A lysine projecting from a helix is the most distinctive residue of this site on a bacterial YCII-related domain-containing protein. Beside it lie a hydrophobic patch and a strand with accessible backbone. The binder is a 125-residue nanobody (VHH).

Target sequence: MGLQFGPGQQNSRPLFSSKGDRAVKVNTHSQDSANLFVYFYFNRNDPEKIRQIVPAHIKYWKTANPKDYSGGPFRDRTGGLISFAASNLEEATKIILNDPFIQEDLIEQKWIKEWILD

Starting nanobody: QVQLVESGGGVVQPGRSLRLSCAASGSLSNIYFMGWYRQAPGKQRELVASIDTSSGSTNYADSVKGRFTISRDNSKNTMYLQMNSLKPEDTAVYYCYAIQARIYDDGYIRPRAYWGQGTQVTVSS

Backbone model:
């Protein structure tokens, strides 16, 4: 339970509604919460070098500050989860690839997925 | 594997220009960024300039904006750093770098960072 997510933006309008359906959710994606991406990673077991690079990693994400940014380390500090909006997978990938943890080869496993809320 | 070889460093007087080259060879598919870092004696390595290989968008450190220009010639797999109006504080070893990555269907990301050997630039009278 150590994951941190910032609040998602929730000023969406229904694109469709179906009167009479009790549990129908209207998917209001793209225009309000644009393509949301989740970056999920685990560090290599090199705690001394990780400690050296953590400040640069934090600074990178603060400076890049992509839209709808949220993230933080796992409770056990073995990795982290970061979410943010980007126009497409290639843009999201470029944001991730500039992370100092990538440049210093400090990530053992990592994934990116587009995340559809609702 | 990607190999990066820098050239073009040297000793110049303040106000002069140099052009660095970075020749890339090996498996060059899926390179997302290329660029230059520099490291002066006793200092941390710092980003100088980078280029997004698909869009061509560039980024520069504030200390070099307006004086340095990154460019590339895809036909020769070579990236350049044109350094004009050189100052003594530009003295450093300059390193070419590249970020390669593959993204798999399940979302797994396999990035690699590559660095050249470095080329010395010295600006002094």
């Amino acid at each position: 339970m150590g994951l941190q997510f910032g609040p998602g933006q929730q000023n969406s309008r229904p694109l469709f509604s179906s009167k009479g359906d009790r549990a129908v959710k209207v998917n209001t994606h793209s225009q309000d919460s644009a393509n949301l991406f989740v970056y999920f990673y685990f560090n290599r077991n090199d705690p001394e070098k990780i400690r050296q690079i953590v400040p640069a990693h934090i600074k990178y994400w603060k400076t890049a500050n992509p839209k709808d940014y949220s993230g933080g380390p796992f409770r056990d500090r073995t990795g982290g989860l970061i979410s943010f909006a980007a126009s497409n997978l290639e843009e999201a990938t470029k944001i991730i690839l500039n992370d100092p943890f990538i440049q210093e080869d400090l990530i053992e496993q990592k994934w990116i997925k587009e995340w559809i809320l609702d | 594997q990607v190999q990066l070889v820098e050239s073009g460093g040297g000793v110049v007087q303040p106000g002069r220009s140099l052009r660095l080259s970075c020749a890339a060879s090996g498996s060059l598919s899926n390179i997302y960024f290329m660029g230059w870092y520099r490291q002066a004696p006793g200092k941390q390595r710092e980003l100088v300039a980078s280029i997004d290989t698909s869009s061509g968008s560039t980024n520069y450190a504030d200390s070099v904006k307006g004086r340095f220009t990154i460019s590339r010639d895809n036909s020769k797999n070579t990236m350049y750093l044109q350094m004009n109006s050189l100052k003594p504080e530009d003295t450093a070893v300059y390193y070419c770098y590249a970020i390669q990555a593959r993204i798999y269907d399940d979302g797994y990301i396999r990035p690699r960072a590559y660095w050249g050997q470095g080329t010395q630039v010295t600006v002094s009278s």

All structures and binding effects described here are computed, not measured. Numbering runs sequentially along each chain rather than following an antibody scheme. Each round modifies the best design so far, called the parent sequence.

## Round 1: CDR3 hydrophobic residues

The change is I109M+P111W, and its predicted effect is a looser hold on the target. In the parent sequence, Ile109 lies against target Ile96, Lys110, Trp111 and Ile112, while Pro111 meets target Ile102 and Lys110. The variant cannot be placed reliably, so crowding by the longer side chains is only a possibility.

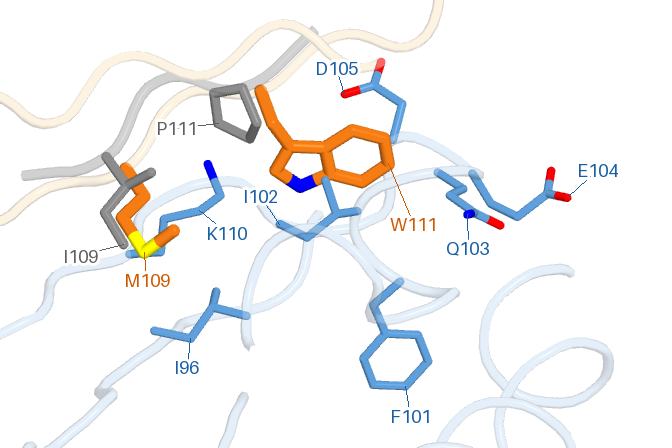
I109M+P111W overlaid on the parent pose, with old side chains gray, new ones orange and target residues, including Ile96, Ile102 and Lys110, blue. These views use one predicted model apiece and draw its polar contacts as dashes; the discussion ignores those that don't recur across predictions.

## Round 2: CDR3 backbone

Through D106E+I109P, the binder's predicted affinity falls. Binder Asp106 makes a backbone hydrogen bond to target Lys113, and Ile109 pairs its backbone with target Lys110. No dependable pose emerges, but proline lacks an amide hydrogen and plausibly disrupts this pairing.

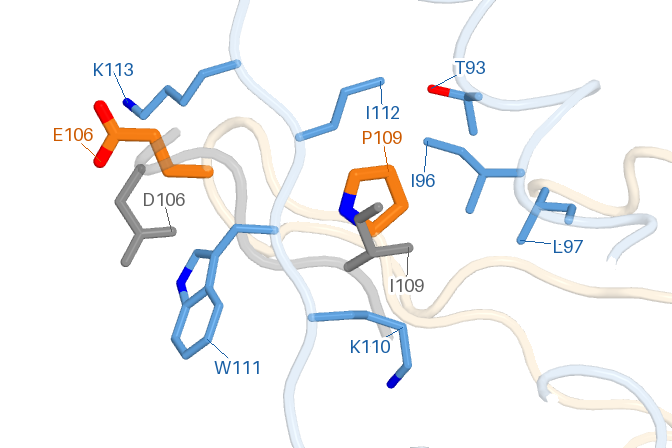
D106E+I109P overlaid on the parent pose beside target Lys110 to Lys113.

## Round 3: Facing the helix

If the binder undergoes Y32V+D52W, its complex is expected to form less readily. Tyr32 in CDR1 covers target Thr93, Lys94 and Leu97, and Asp52 in CDR2 forms a salt bridge with Lys94, the projecting lysine. The new arrangement is uncertain, but valine offers less surface and tryptophan no complementary charge.

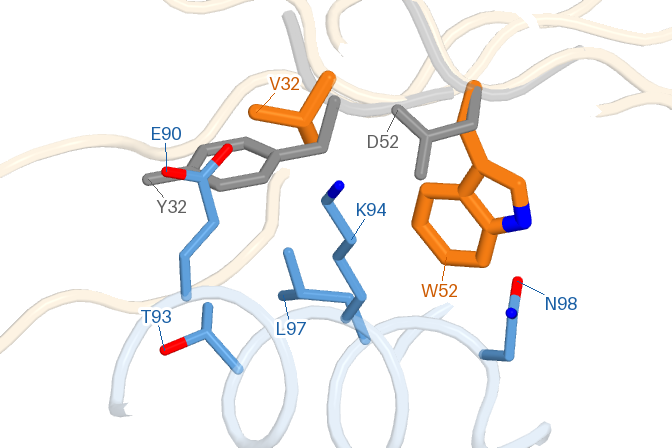
Y32V+D52W overlaid on the parent pose near target Thr93, Lys94 and Leu97.

## Round 4: CDR3 glycine and proline

G107A+P111E is predicted to leave the nanobody binding less tightly. Binder Gly107 pairs its backbone with target Ile112, and alanine may restrict that geometry. Glutamate would bring charge to proline's contact with target Ile102. Without a credible pose, neither explanation can be checked.

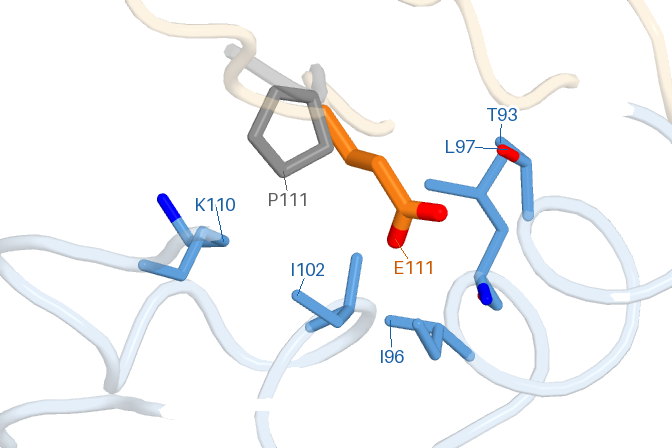
P111E overlaid on the parent pose near target Ile102 and Lys110.

## Round 5: Hydroxyl groups in CDR1 and CDR2

In this round, Y32F+S54R renders the binder less sticky in the model. Binder Tyr32 loses its hydroxyl, and Ser54, which hydrogen-bonds to target Lys94, becomes positively charged. Repulsion from the lysine is plausible, although the variant's contacts are unresolved.

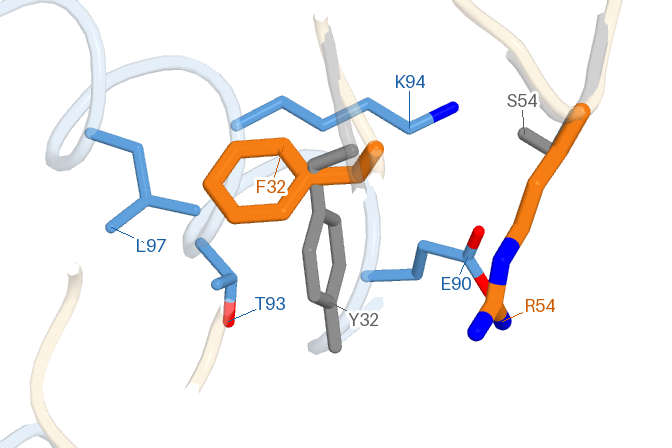
Y32F+S54R overlaid on the parent pose near target Glu90 and Lys94.

## Round 6: Helix and strand contacts

The replacements are Y32F+G107I+I109D, and the computed hold loosens. No clear pose results. Besides trimming binder Tyr32, they put a branched residue in the backbone-paired stretch of CDR3 and a charge where Ile109 meets target Ile96 and Ile112, which is probably costly to bury.

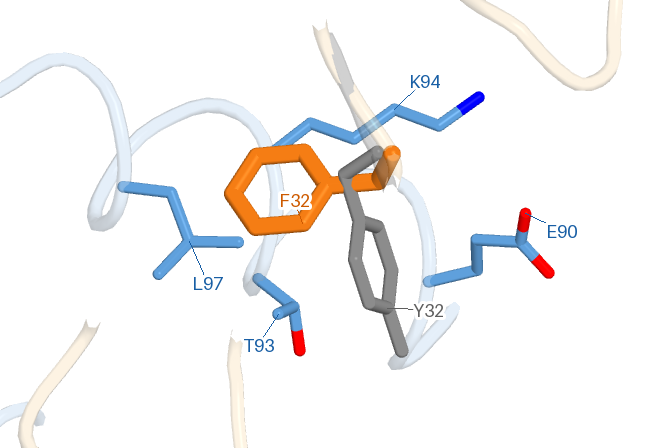
Y32F overlaid on the parent pose near target Thr93, Lys94 and Leu97.

## Round 7: Binder positions 32 and 109

With Y32A+I109P, modelled affinity falls. Alanine removes the ring that covers the target helix, and proline again threatens the pairing with target Lys110. The variant has no trustworthy placement, and the starting nanobody remains the parent sequence.

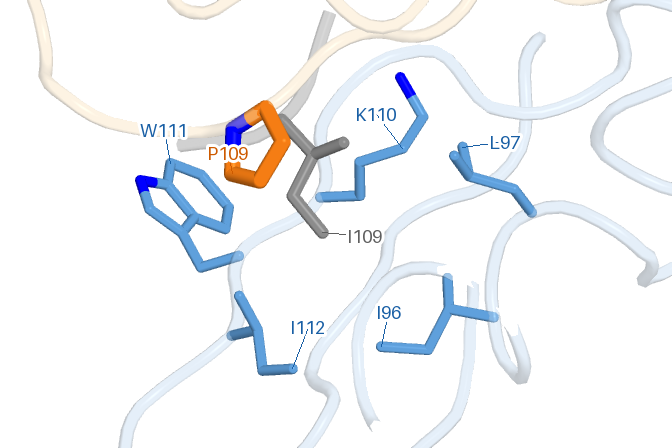
I109P overlaid on the parent pose near target Ile96, Lys110 and Ile112.

## Round 8: Length and charge in CDR3

If the binder takes I99M+D105R, its complex is predicted to form far more readily. Binder Ile99 contacts only target Leu97, whereas Met99 also reaches Ile102 and Gln103. Binder residue 105 merely grazes target Lys113 before and after. The flexible methionine seems to fill the hydrophobic patch better, although its effect is not separated from the charge reversal. Both replacements enter the parent sequence.

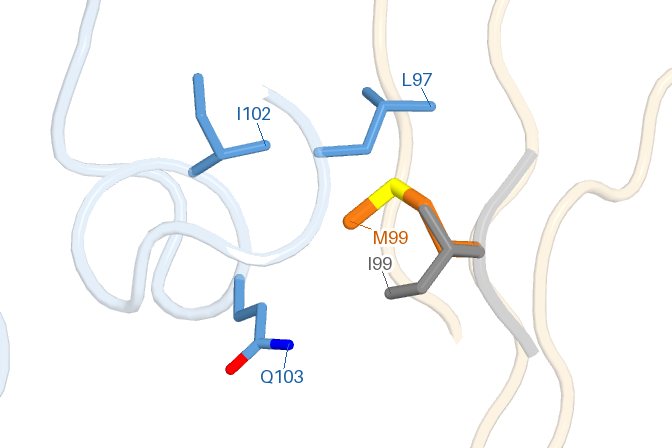
I99M beside target Leu97, Ile102 and Gln103.

## Round 9: Charges in CDR2 and CDR3

S54D+Y108R+P111A is expected to leave the nanobody binding more tightly. Binder Asp54 turns the hydrogen bond with target Lys94 into a salt bridge, perhaps outweighing repulsion from nearby target Glu90. Arg108 keeps tyrosine's contact with target Trp111 but loses Gln109, and Ala111 only brushes the surface. The pose shifts, bringing binder Ile109 against target Tyr39. All three replacements are carried forward.

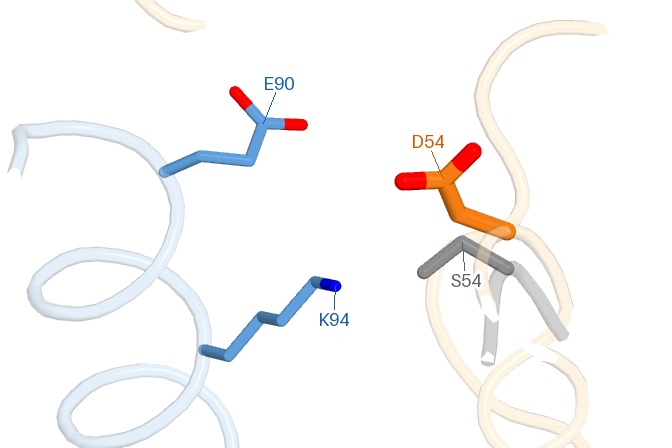
S54D beside target Glu90 and Lys94.

## Round 10: Glutamates in two loops

Here, D54E+R108E renders the binder stickier in the prediction. The longer Glu54 retains the salt bridge to target Lys94, remains near Glu90 and now reaches Lys19. Glu108 rests on target Trp111 as arginine does, suggesting that this contact accepts either charge.

Elsewhere, binder Tyr32 gains target Ser18, Ile109 trades target Tyr39 for further backbone hydrogen bonding to Lys110, and binder Tyr97 loses its hydrogen bond and packing with target Gln103. Both replacements join the parent sequence.

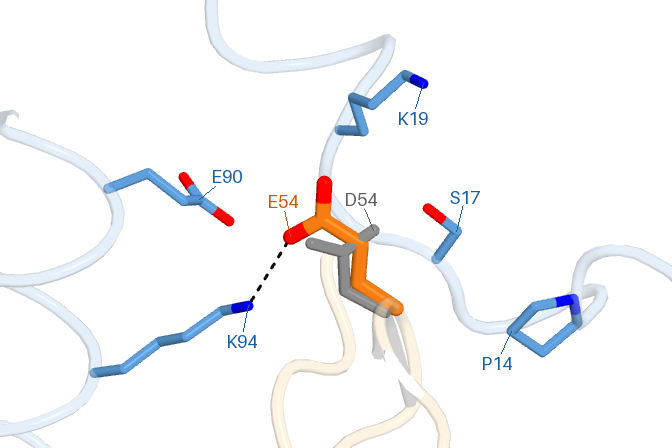
D54E near target Lys19, Glu90 and Lys94, with the old binder overlaid on the new pose.

## Round 11: Binder positions 53, 97 and 102

The change is T53R+Y97H+R102F, and the predicted hold is far looser. Binder Thr53 lies against target Phe16 and hydrogen-bonds to its backbone, whereas Arg53 finds no lasting partner. In CDR3, His97 gains a hydrogen bond to target Gln103 and Phe102 meets target Phe5. These gains apparently cannot compensate in a shifted pose that also separates binder Tyr32 from target Ser18 and binder Ala113 from target Gln103.

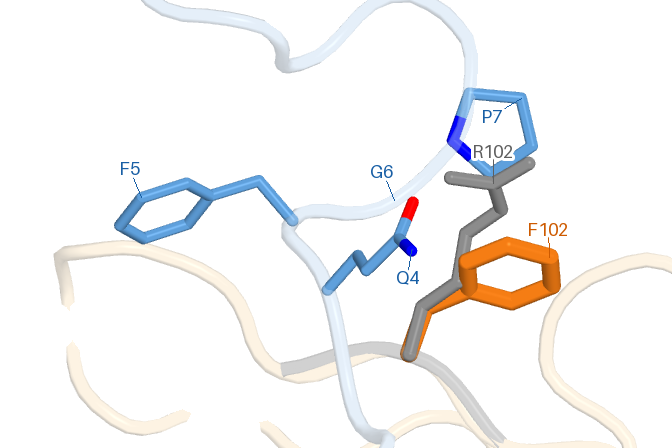
R102F near target Phe5, with the old binder overlaid on the new pose.

## Round 12: Small nonpolar residues

Through I51V+A111L+A113P, computed affinity falls sharply. Binder residue 51 makes no steady contact in either form. Leu111 settles against target Leu97, but Pro113 loses alanine's contact with target Gln103. As the pose moves, framework Tyr37 also loses its hydrogen bond to Gln103, and binder Phe33 leaves target Lys94. Despite new contacts elsewhere, added bulk or rigidity in CDR3 may seat the binder poorly.

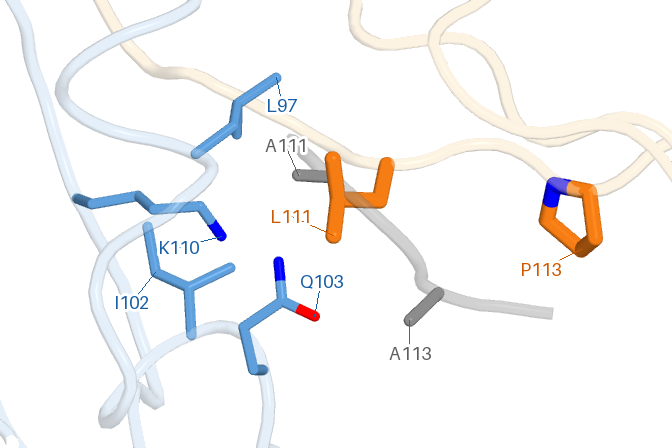
A111L+A113P beside target Leu97, Ile102, Gln103 and Lys110.

## Round 13: Amides near the lysine

If the binder undergoes F33N+D52Q, its complex is expected to form far less readily. Phe33 in CDR1 covers target Lys94 and Asn98, while Asn33 only skims Asn98. Gln52 still touches Lys94 but cannot form a salt bridge, and binder Glu54 loses its own bridge in the altered pose. Stripping the lysine of these partners probably explains much of the loss.

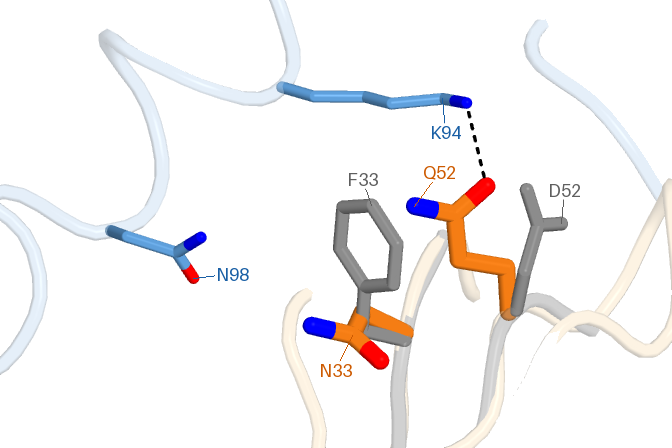
F33N+D52Q near target Lys94 and Asn98, with the old binder overlaid on the new pose.

## Round 14: Binder positions 57 and 105

S57N+R105G is predicted to leave the nanobody binding about as tightly. Binder residue 57 stays clear of the target, and Gly105, like arginine, scarcely meets target Lys113. The pose shifts, with binder Tyr97 gaining target Gln103 and Tyr32 losing target Ser18. Arg105 thus appears dispensable, but the parent sequence is retained.

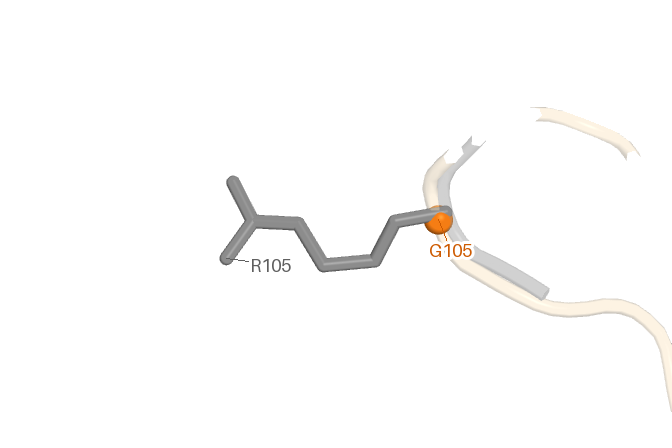
R105G, with the old binder overlaid on the new pose and no target residue close enough to draw.

## Round 15: Binder positions 31, 105 and 111

In this round, I31T+R105D+A111G renders the binder far less sticky in the model. All three original residues touch the target only lightly and the variant has no reliable pose, so the contacts do not explain the result.

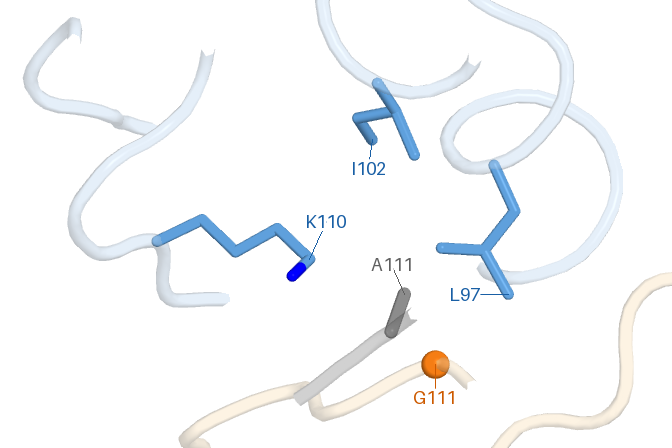
A111G beside target Leu97, Ile102 and Lys110.

## Round 16: CDR1 hydrophobic residues

The replacements are I31L+F33I, and the computed hold is much looser. Leu31 loses a faint contact with target Phe16 to Ser18. Ile33 keeps target Asn98 but meets Leu97 instead of Lys94. In the shifted pose, binder Tyr32 exchanges target Thr93 for Phe16, and Tyr97 engages target Gln103. Together with round 13, this suggests that a flat ring suits position 33.

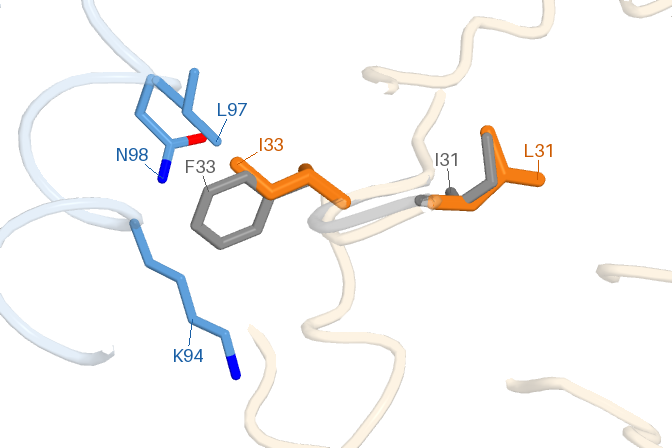
I31L+F33I with target Lys94, Leu97 and Asn98, the old binder overlaid on the new pose.

## Round 17: Binder positions 29 and 109

With S29R+I109Q, predicted affinity falls steeply. Ser29 in CDR1 has no stable contact, so suspicion rests on placing polar glutamine against target Ile96 and Ile112. The variant cannot be positioned with confidence, and the parent sequence stands.

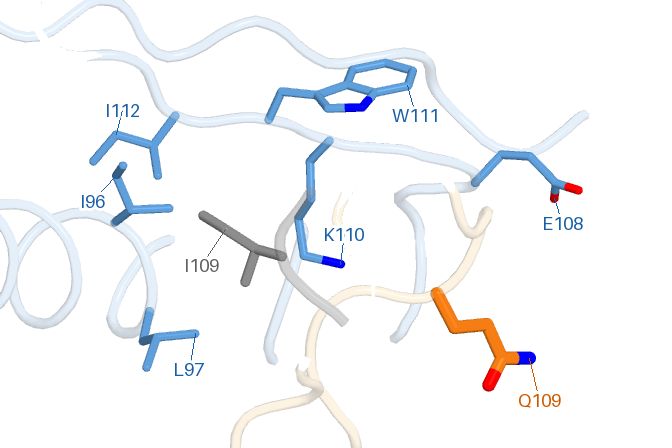
I109Q overlaid on the parent pose near target Ile96, Lys110 and Ile112.

## Final design and target preferences

The best design comes from round 10 and carries S54E+I99M+D105R+Y108E+P111A. It is predicted to bind far better than the starting nanobody, with a confidently modelled interface.

Final sequence: QVQLVESGGGVVQPGRSLRLSCAASGSLSNIYFMGWYRQAPGKQRELVASIDTESGSTNYADSVKGRFTISRDNSKNTMYLQMNSLKPEDTAVYYCYAMQARIYRDGEIRARAYWGQGTQVTVSS

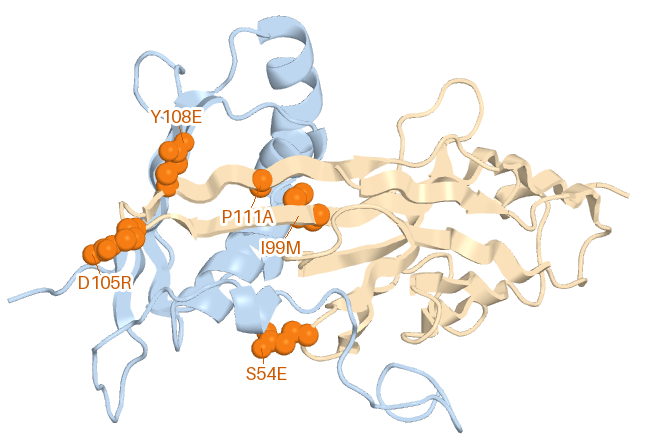
The final complex, with the target pale blue, the binder pale orange and side chains that differ from the start as orange spheres.

Because every round combines replacements, preferences at single positions are inferences. The predictions favor surrounding target Lys94 with acids at binder positions 52 and 54 and the aromatic rings of Tyr32 and Phe33. They favor a long hydrophobic side chain at binder position 99, over target Leu97 and Ile102, and CDR3 backbone pairing with the target strand through Gly107 and nonpolar Ile109. At the edges, binder Thr53 holds target Phe16, Tyr37 and Ala113 meet target Gln103, and framework Arg45 forms a salt bridge with target Glu104.

Binder position 108 accepts varied side chains, whereas only proline and alanine appear at 111 in retained designs. The predictions argue against positive charge or lost acids near target Lys94, smaller side chains in place of the CDR1 rings, added bulk at binder position 107, and proline or polar residues at 109.